Student: A methionine sits just past a closely spaced pair of cysteines, in the middle of the site. What protein is this?

Tutor: A NifU C-terminal domain-containing protein from the Patescibacteria group, and our binder is an antibody Fv. The structures and outcomes here are model predictions, untested by experiment.

Student: The target reads: MIEQIEKILNEVRPGIQADGGDVRLKSVKDGVVTLKINGACAGCPMARLTLDDGVGKMIKDKIEEVYSVICE

The starting Fv reads: VH: EVQLQQSGPELEKPGASVKISCMASGYTSPYIAVNWVKQSNGKSLEWIGNIFPYSEATRYNQKFKDKATLTVDKSSSTAYMQLKSLTSEDSAVYYCARNGPFSPFSGAFHYWGQGTSVTVSS VL: DIVMTQSPATLSVTPGDRVSLSCRASQSIRKSLHWYQQKSHESPRLLIKYNKPVGIPSRFSGSGSGSDFTLSINSVEPEDVGVYYCQNAYSPPLTFGSGTKLEIK

Predicted starting complex, target first:
Amino acid sequence: MIEQIEKILNEVRPGIQADGGDVRLKSVKDGVVTLKINGACAGCPMARLTLDDGVGKMIKDKIEEVYSVICE
Amino acid sequence: EVQLQQSGPELEKPGASVKISCMASGYTSPYIAVNWVKQSNGKSLEWIGNIFPYSEATRYNQKFKDKATLTVDKSSSTAYMQLKSLTSEDSAVYYCARNGPFSPFSGAFHYWGQGTSVTVSS
Amino acid sequence: DIVMTQSPATLSVTPGDRVSLSCRASQSIRKSLHWYQQKSHESPRLLIKYNKPVGIPSRFSGSGSGSDFTLSINSVEPEDVGVYYCQNAYSPPLTFGSGTKLEIK
Repeated sequence: MIEQIEKILNEVRPGIQADGGDVRLKSVKDGVVTLKINGACAGCPMARLTLDDGVGKMIKDKIEEVYSVICE
Repeated sequence: EVQLQQSGPELEKPGASVKISCMASGYTSPYIAVNWVKQSNGKSLEWIGNIFPYSEATRYNQKFKDKATLTVDKSSSTAYMQLKSLTSEDSAVYYCARNGPFSPFSGAFHYWGQGTSVTVSS
Repeated sequence: DIVMTQSPATLSVTPGDRVSLSCRASQSIRKSLHWYQQKSHESPRLLIKYNKPVGIPSRFSGSGSGSDFTLSINSVEPEDVGVYYCQNAYSPPLTFGSGTKLEIK
């Protein structure tokens, strides 16, 4: 599970890092994946919604045990 | 190099619908949204909403929620925007736009289509 | 919605002048502001992302954070004629200023 999640994050991580940020897997617990985003727009509502609609949806679609992806 | 090619000009009657296409060529990422922007009178820019090609998730500016419908055809790398119940207020140039390949959540539009003019007769 | 207010509406200058274009947000948008240039009969072009140039001439620079932002051109050239828009990218809906038209006398 963690390896599958990291595979997905690595597809988008170069893009986030080029913007001066990063995305990190913080925890996986009881079907909830918690991500941490750093950088220029860390904590911006638009950035979080964009991550949810893109990467978050992909994690939930590809990993059946995951029912929620949240961003801190 | 990413290029966004939009469908041609539309002339329609009030009450009609129109569907504008935006086809991407070159390298694109399914994790980056396609955004739509309305430009009225060559001045005002308004964000209509966006769609993510992979997830097909959409977000709309509330002002356009009952006017525009965004869709995507993954197999042809083409996004669509349908405008319904056209009025003269819908006459504008409409752009599709995307973030750059390395700015997935910046909200900055690095690539723009050439624009599609929609004219609604009175 | 976050309202973006640009001033002045029109700026008439001589080539070589140093100019500053103002953009103010109705609330803090931290650093989530971008600038576009639109020349006549063209699509908008991204110039500045997070106050950083995007492959554009070094005479363009962005500054500011919170609610007050500035686009500076340290020596205006004739090809810089066009309309400049700032854009809120902090929260949806994404919103644009009404633009500053840059003209050469």

How do we name positions?

Tutor: Sequentially along each chain, with no antibody numbering scheme. Binder residues carry HC or LC, for heavy or light chain; unlabelled residues belong to the target. That methionine, M46, lies against the third LC loop. Each candidate is compared with the working design, the best so far.

Student: Does the Fv bind better with HC F102M/P104L?

Tutor: Yes, far better by prediction, and this becomes the working design. Both old side chains rested on G15. Now HC M102 lies against P14 and A18, while HC L104 adds V12 and a backbone hydrogen bond to G15. Leucine has the backbone NH that proline lacks, and both newcomers plausibly suit this nonpolar helix face, though their contributions cannot be separated.

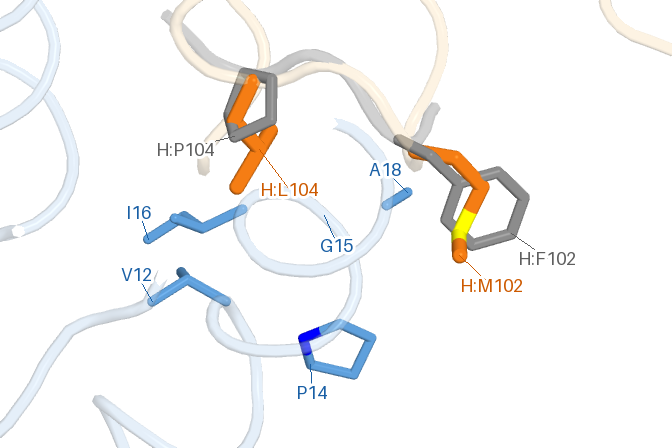
HC F102M/P104L beside V12, P14, G15 and A18, with old side chains gray, new ones orange and target residues blue. Each close-up shows one of several predicted models, with close polar atoms joined by dashes; the discussion ignores those that don't recur across predictions.

Student: Help me understand how LC Y50G affects recognition.

Tutor: Predicted recognition suffers, so tyrosine stays. Its ring rested on D19, which glycine doesn't reach. The third HC loop also shifts, gaining backbone bonds to D19 but losing contacts with P14 and V12 and the HC S103 bond to D19. That disturbance may matter more than the missing ring contact.

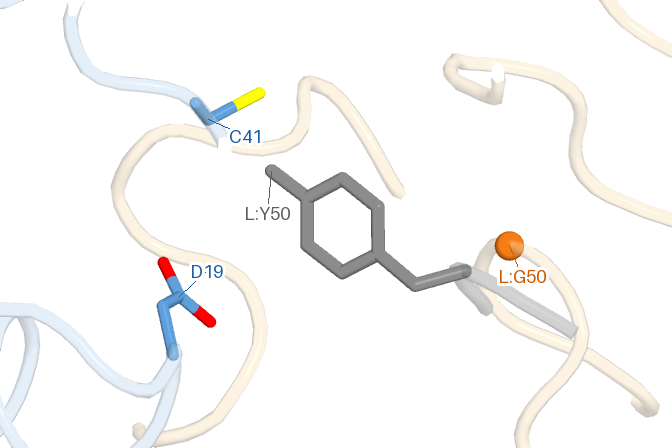
LC Y50G near D19 and C41.

Student: Is HC S55T neutral?

Tutor: No, it is predicted to be beneficial, and we keep it. Serine hydrogen-bonded to the D53 backbone and touched K57. Threonine does both, adds a bond from its backbone to K57, and reaches M58. Its extra methyl probably fills space against the helix while the hydroxyl keeps its job.

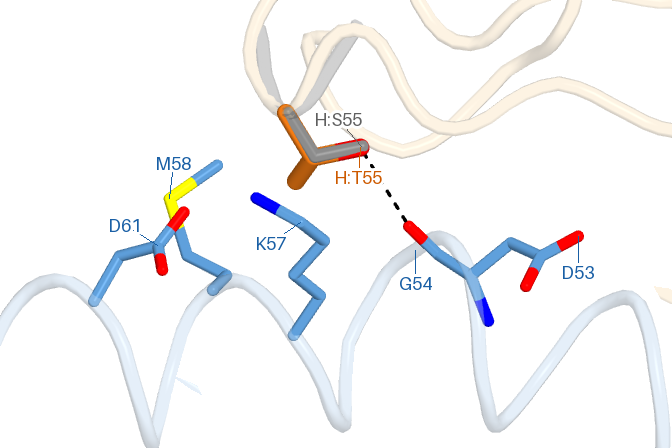
HC S55T beside D53, K57 and M58.

Student: What comes of HC T55S/M102G?

Tutor: Decline, a large predicted one. HC S55 gives up what threonine just gained, and HC G102 only grazes the helix where methionine covered P14 and A18. We already know serine is less favored; stripping away the methionine probably compounds the loss.

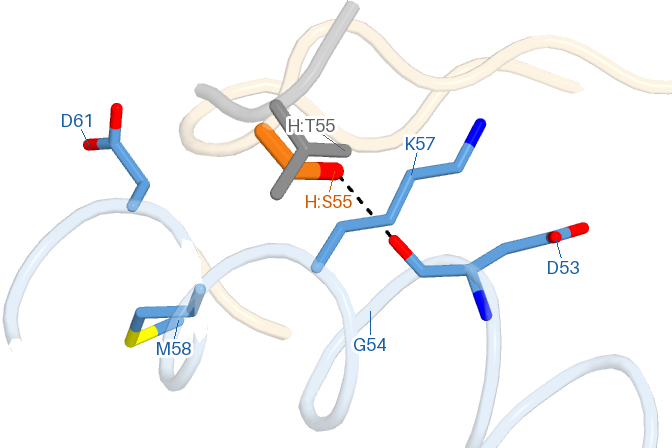
The HC T55S edit beside D53, K57 and M58.

Student: Which way does HC Y31F/A57V push binding?

Tutor: Sharply downward in the model. HC F31 keeps tyrosine's contacts with I8, E11, V12, V55 and M58 and adds G54, but cannot hydrogen-bond to E11. HC V57 touches K57 as well as D53, while HC T55 loses its bond to K57. This pair alone cannot tell us which edit costs more.

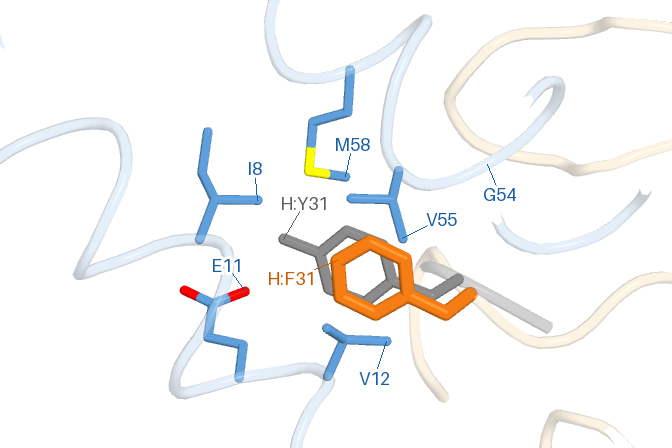
The HC Y31F edit among I8, E11, V12, V55 and M58.

Student: Is HC Y31F alone a tighter or looser binder?

Tutor: Looser, the model says, though less so than the pair. The ring touches the same five residues, so the missing hydroxyl bond to E11 is the likeliest cost in this setting. HC F105 also slips off I37.

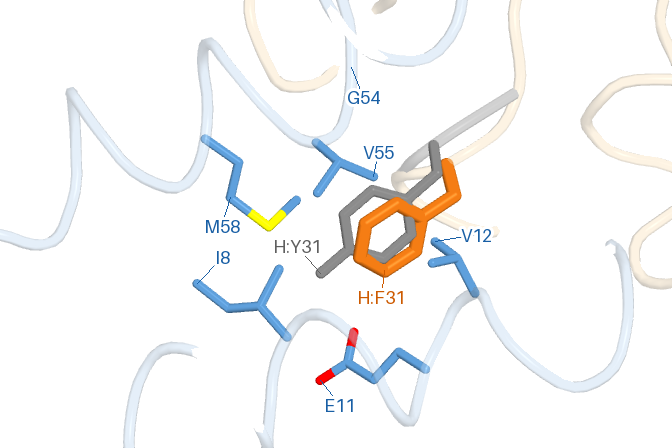
HC Y31F beside E11, V12 and M58.

Student: Does HC A57V alone bind better?

Tutor: No, worse by prediction. Valine again adds K57 to alanine's D53 contact, but HC T55 loses its K57 bond and HC R59 loses some contact with D53. A branched side chain seems to crowd its neighbours here. Each half of that pair is therefore unfavorable by itself.

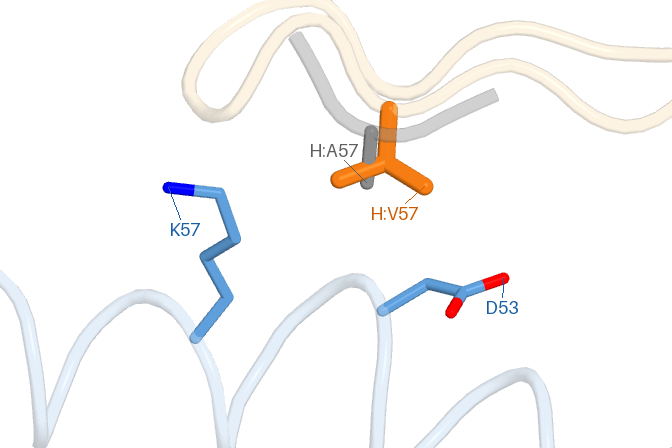
HC A57V beside D53 and K57.

Student: How does HC Y31R affect recognition?

Tutor: It suffers greatly in the prediction. Arginine makes a salt bridge with E11 and still touches M58, but abandons I8, V12 and V55. An exposed charge pair apparently cannot replace a ring covering the hydrophobic patch between two helices.

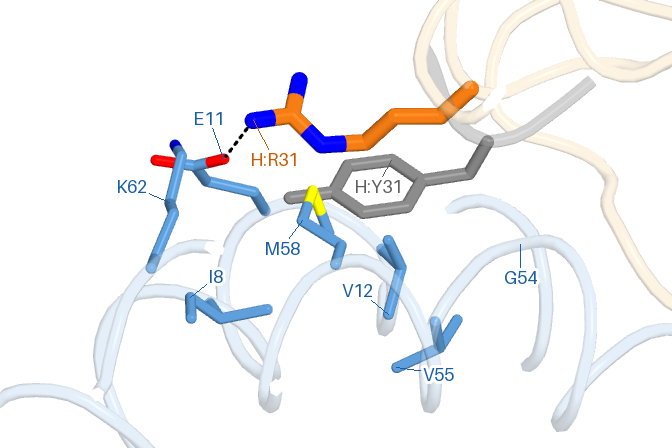
HC Y31R with I8, E11, V12, V55 and M58.

Student: Is HC Y31F/G107H a neutral change?

Tutor: No, it is predicted to be detrimental. HC G107 had no lasting target contact, whereas histidine lies against M46 and T50 and hydrogen-bonds to T50. However, HC F31 loses E11's hydrogen bond and the I8 contact, and HC L104 comes away from G15. The gains apparently don't cover those losses.

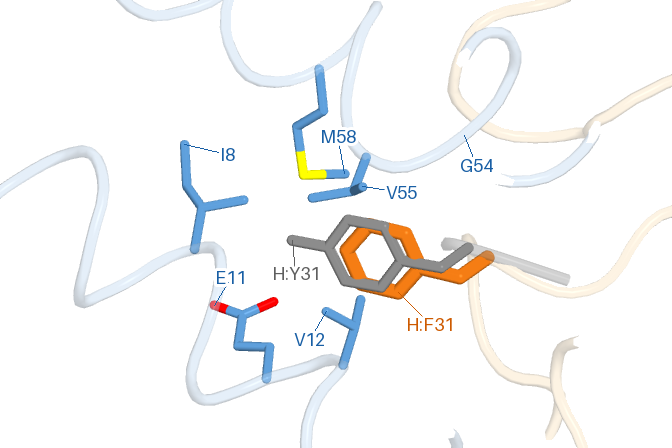
The HC Y31F edit with I8, E11, V12 and G54.

Student: A verdict on HC Y31F/G100S/G107H?

Tutor: Improvement, as predicted, and all three edits enter the working design. HC F31 covers the whole hydrophobic patch, though without the E11 bond. HC H107 bonds to both T50 and the M46 backbone, and HC L104 gains backbone bonds to D19 and T50. The only difference from the previous candidate is HC G100S, so it tips the balance in this combination. Neither glycine nor serine there holds the target; serine may steady the loop in a useful shape.

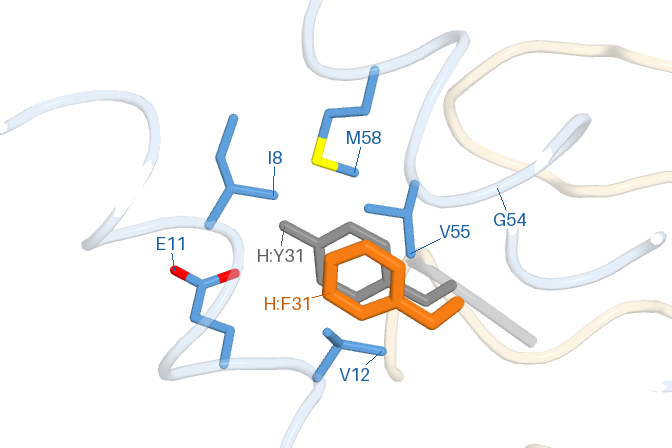
The HC Y31F edit among I8, V12, G54, V55 and M58.

Student: Which way does binding move with HC L104H and LC Y50L/Y90D?

Tutor: Downward, by prediction. HC H104 keeps leucine's contacts and adds a bond to the V12 backbone. LC L50 loses D19, and LC D90 keeps the backbone bond to M46 but loses the ring's contact with C44 and P45. Uncovering that nonpolar spot is a plausible cost, but no edit is isolated.

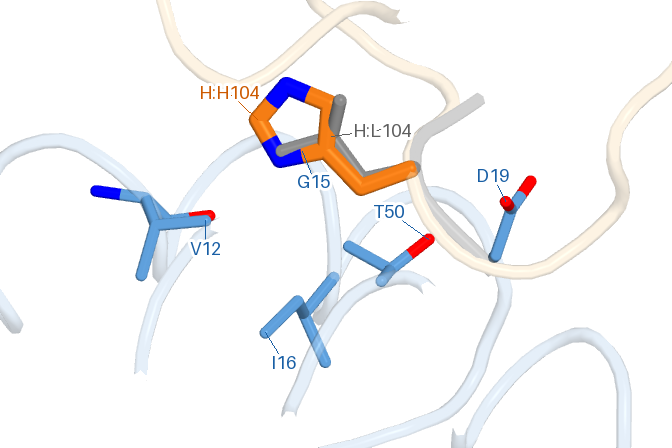
The HC L104H edit near V12, G15, D19 and T50.

Student: Tighter or looser with HC I32S and LC N51S?

Tutor: Tighter in the model, and both are carried forward. Neither position holds a contact with the target before or after, so the contacts don't explain it. An effect on loop shape is only a guess.

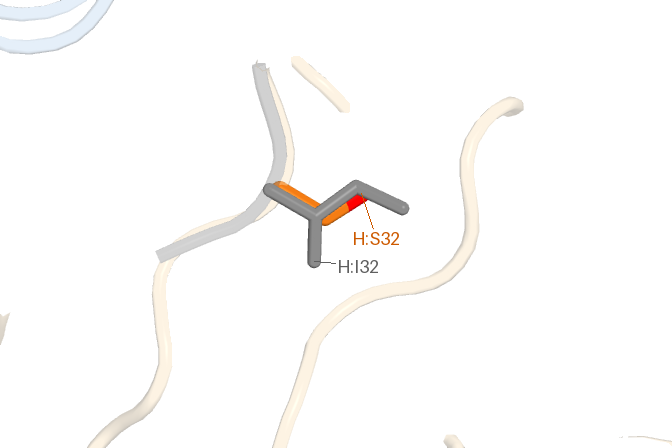
The HC I32S edit, with no target residue close enough to draw.

Student: Does HC S103V bind better?

Tutor: No, the prediction is far worse. Serine only brushed G15 and D19, and valine only brushes D19. But HC M102 loses A18, and HC L104 loses its backbone bond to G15. Branching here probably distorts the loop that positions those neighbours.

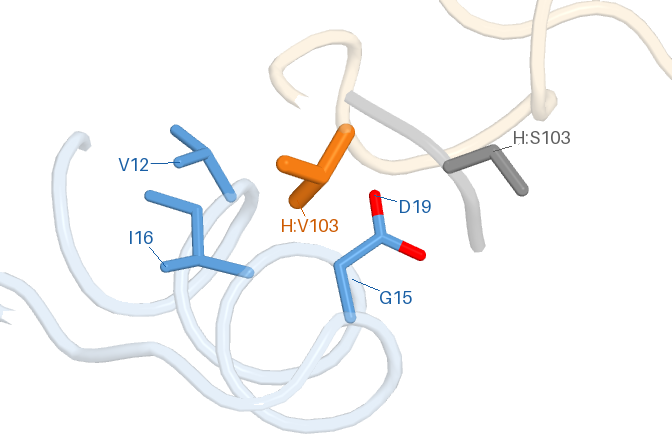
HC S103V near G15 and D19, with the old binder laid onto the new pose.

Student: What does HC F31L/S103P/S106Y do to recognition?

Tutor: Predicted recognition suffers badly. HC L31 covers less than the ring did, dropping I8, E11 and M58. HC P103 hardly meets the target, and the neighbouring A18 contact and G15 bond vanish as they did with valine. HC Y106 trades serine's two bonds with D19 for one to its backbone, plus contact with D19 and A40. Any of the three could contribute.

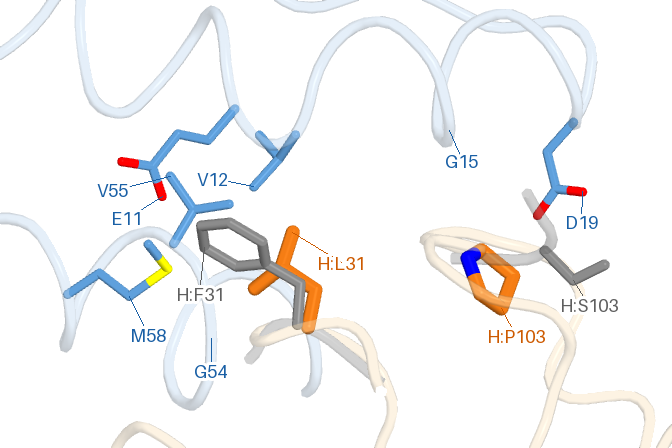
The HC F31L/S103P edits near E11, V12, G15, D19 and M58.

Student: Is HC F52I neutral?

Tutor: No, it is strongly detrimental in the model. Phenylalanine spans L49, T50, D53 and G54, while isoleucine reaches only the last two. HC F31 also loses E11 and V55. A broad, flat ring probably suits the shallow surface left by a glycine in a helix, and hydrophobicity alone is not enough.

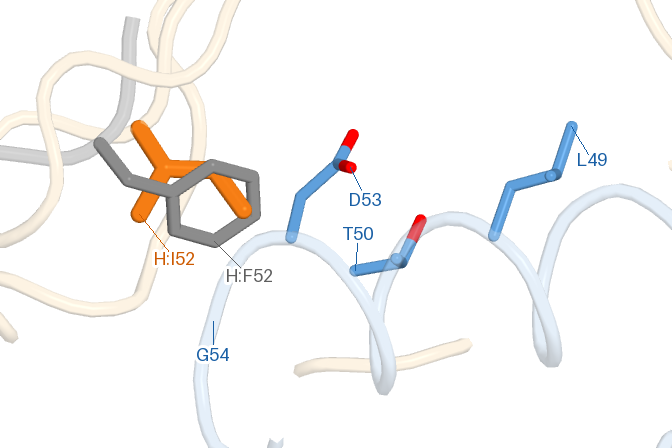
HC F52I against L49, T50, D53 and G54.

Student: And a verdict on HC F52I with LC S91R?

Tutor: Decline, again predicted to be large. HC I52 misses L49 and T50 as before, and LC R91 merely touches P45, as serine did. Isoleucine alone gives a drop of this kind, so we learn only that arginine doesn't rescue it.

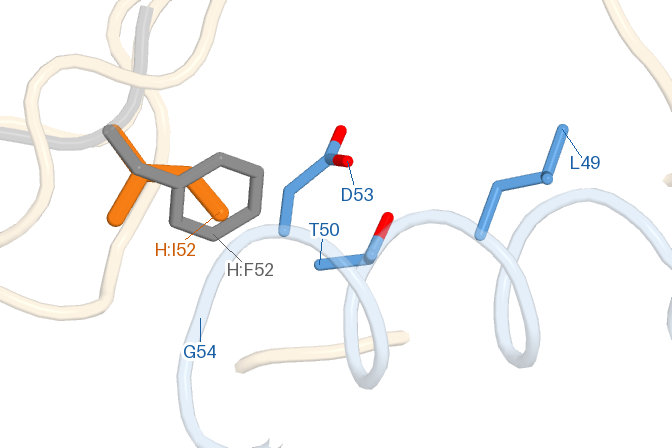
The HC F52I edit beside L49, T50, D53 and G54.

Student: Where do HC F105N and LC S91N/P92Y push binding?

Tutor: Far downward, by prediction. HC F105 nestled among I16, D19, G21, I37, A47 and L51, with a backbone bond to D19; asparagine touches only A40. LC N91 stays on P45, and LC Y92 adds L49 to proline's M46 contact. Emptying that largely hydrophobic pocket is the likeliest cause, though the edits come together.

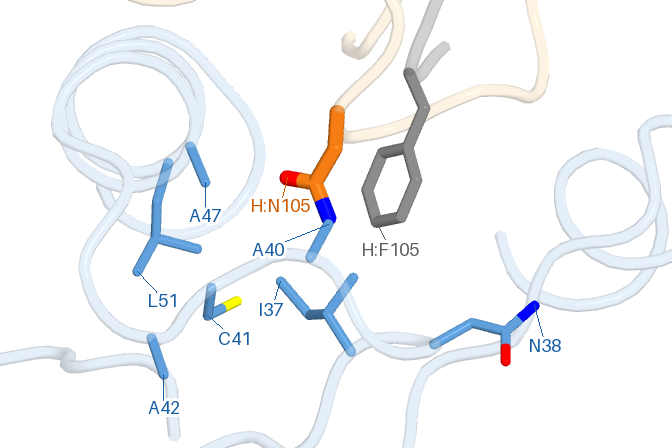
The HC F105N edit near I37, A40, A47 and L51.

Student: Tighter or looser with HC S103G and LC Y50E?

Tutor: Neither; predicted affinity about matches the working design, which stays. HC G103 skims G15 and D19 as serine did, and LC E50 loses tyrosine's contact with D19. Unless the edits offset each other, that contact is dispensable here, and HC position 103 mainly needs to stay small.

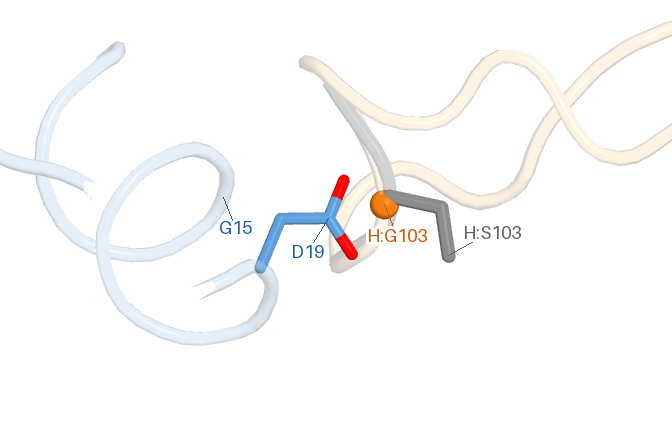
The HC S103G edit near G15 and D19.

Student: Which design comes out best overall?

Tutor: The one with HC Y31F/I32S/S55T/G100S/F102M/P104L/G107H and LC N51S. It is predicted to bind far better than the start, with a confidently modelled interface.

Its sequence is: VH: EVQLQQSGPELEKPGASVKISCMASGYTSPFSAVNWVKQSNGKSLEWIGNIFPYTEATRYNQKFKDKATLTVDKSSSTAYMQLKSLTSEDSAVYYCARNSPMSLFSHAFHYWGQGTSVTVSS VL: DIVMTQSPATLSVTPGDRVSLSCRASQSIRKSLHWYQQKSHESPRLLIKYSKPVGIPSRFSGSGSGSDFTLSINSVEPEDVGVYYCQNAYSPPLTFGSGTKLEIK

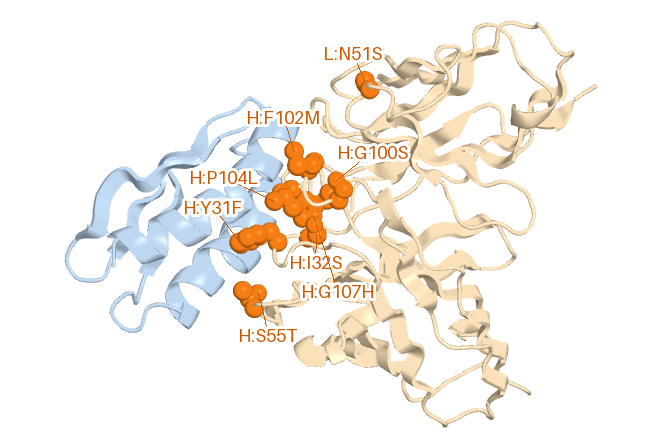
The final complex, target pale blue and binder pale orange, with side chains that differ from the start as orange spheres.

Student: So what does this target want from a binder?

Tutor: The predictions favor rings on its nonpolar surfaces: HC F31 over I8, V12, V55 and M58, and HC F52 across L49 to G54. On evidence from combined edits, they also favor HC F105 in the pocket by I16, I37 and L51, LC Y90 on C44 and P45, and hydrophobic HC M102 and L104 along V12 to A18.

Hydrogen bonds surround that core: HC T55 to D53 and K57, HC L104's backbone to G15, HC S106 to D19, and HC H107 to M46 and T50, with HC S100 apparently supporting the loop. Salt bridges from HC R59 to D53 and LC K49 to D19 persist, though neither residue is varied.

The predictions favor small residues at HC 57 and 103. They argue against branching at those two, glycine at LC 50, and trading the interface rings at HC 31, 52 or 105 for aliphatic or polar side chains, even when a salt bridge comes in exchange.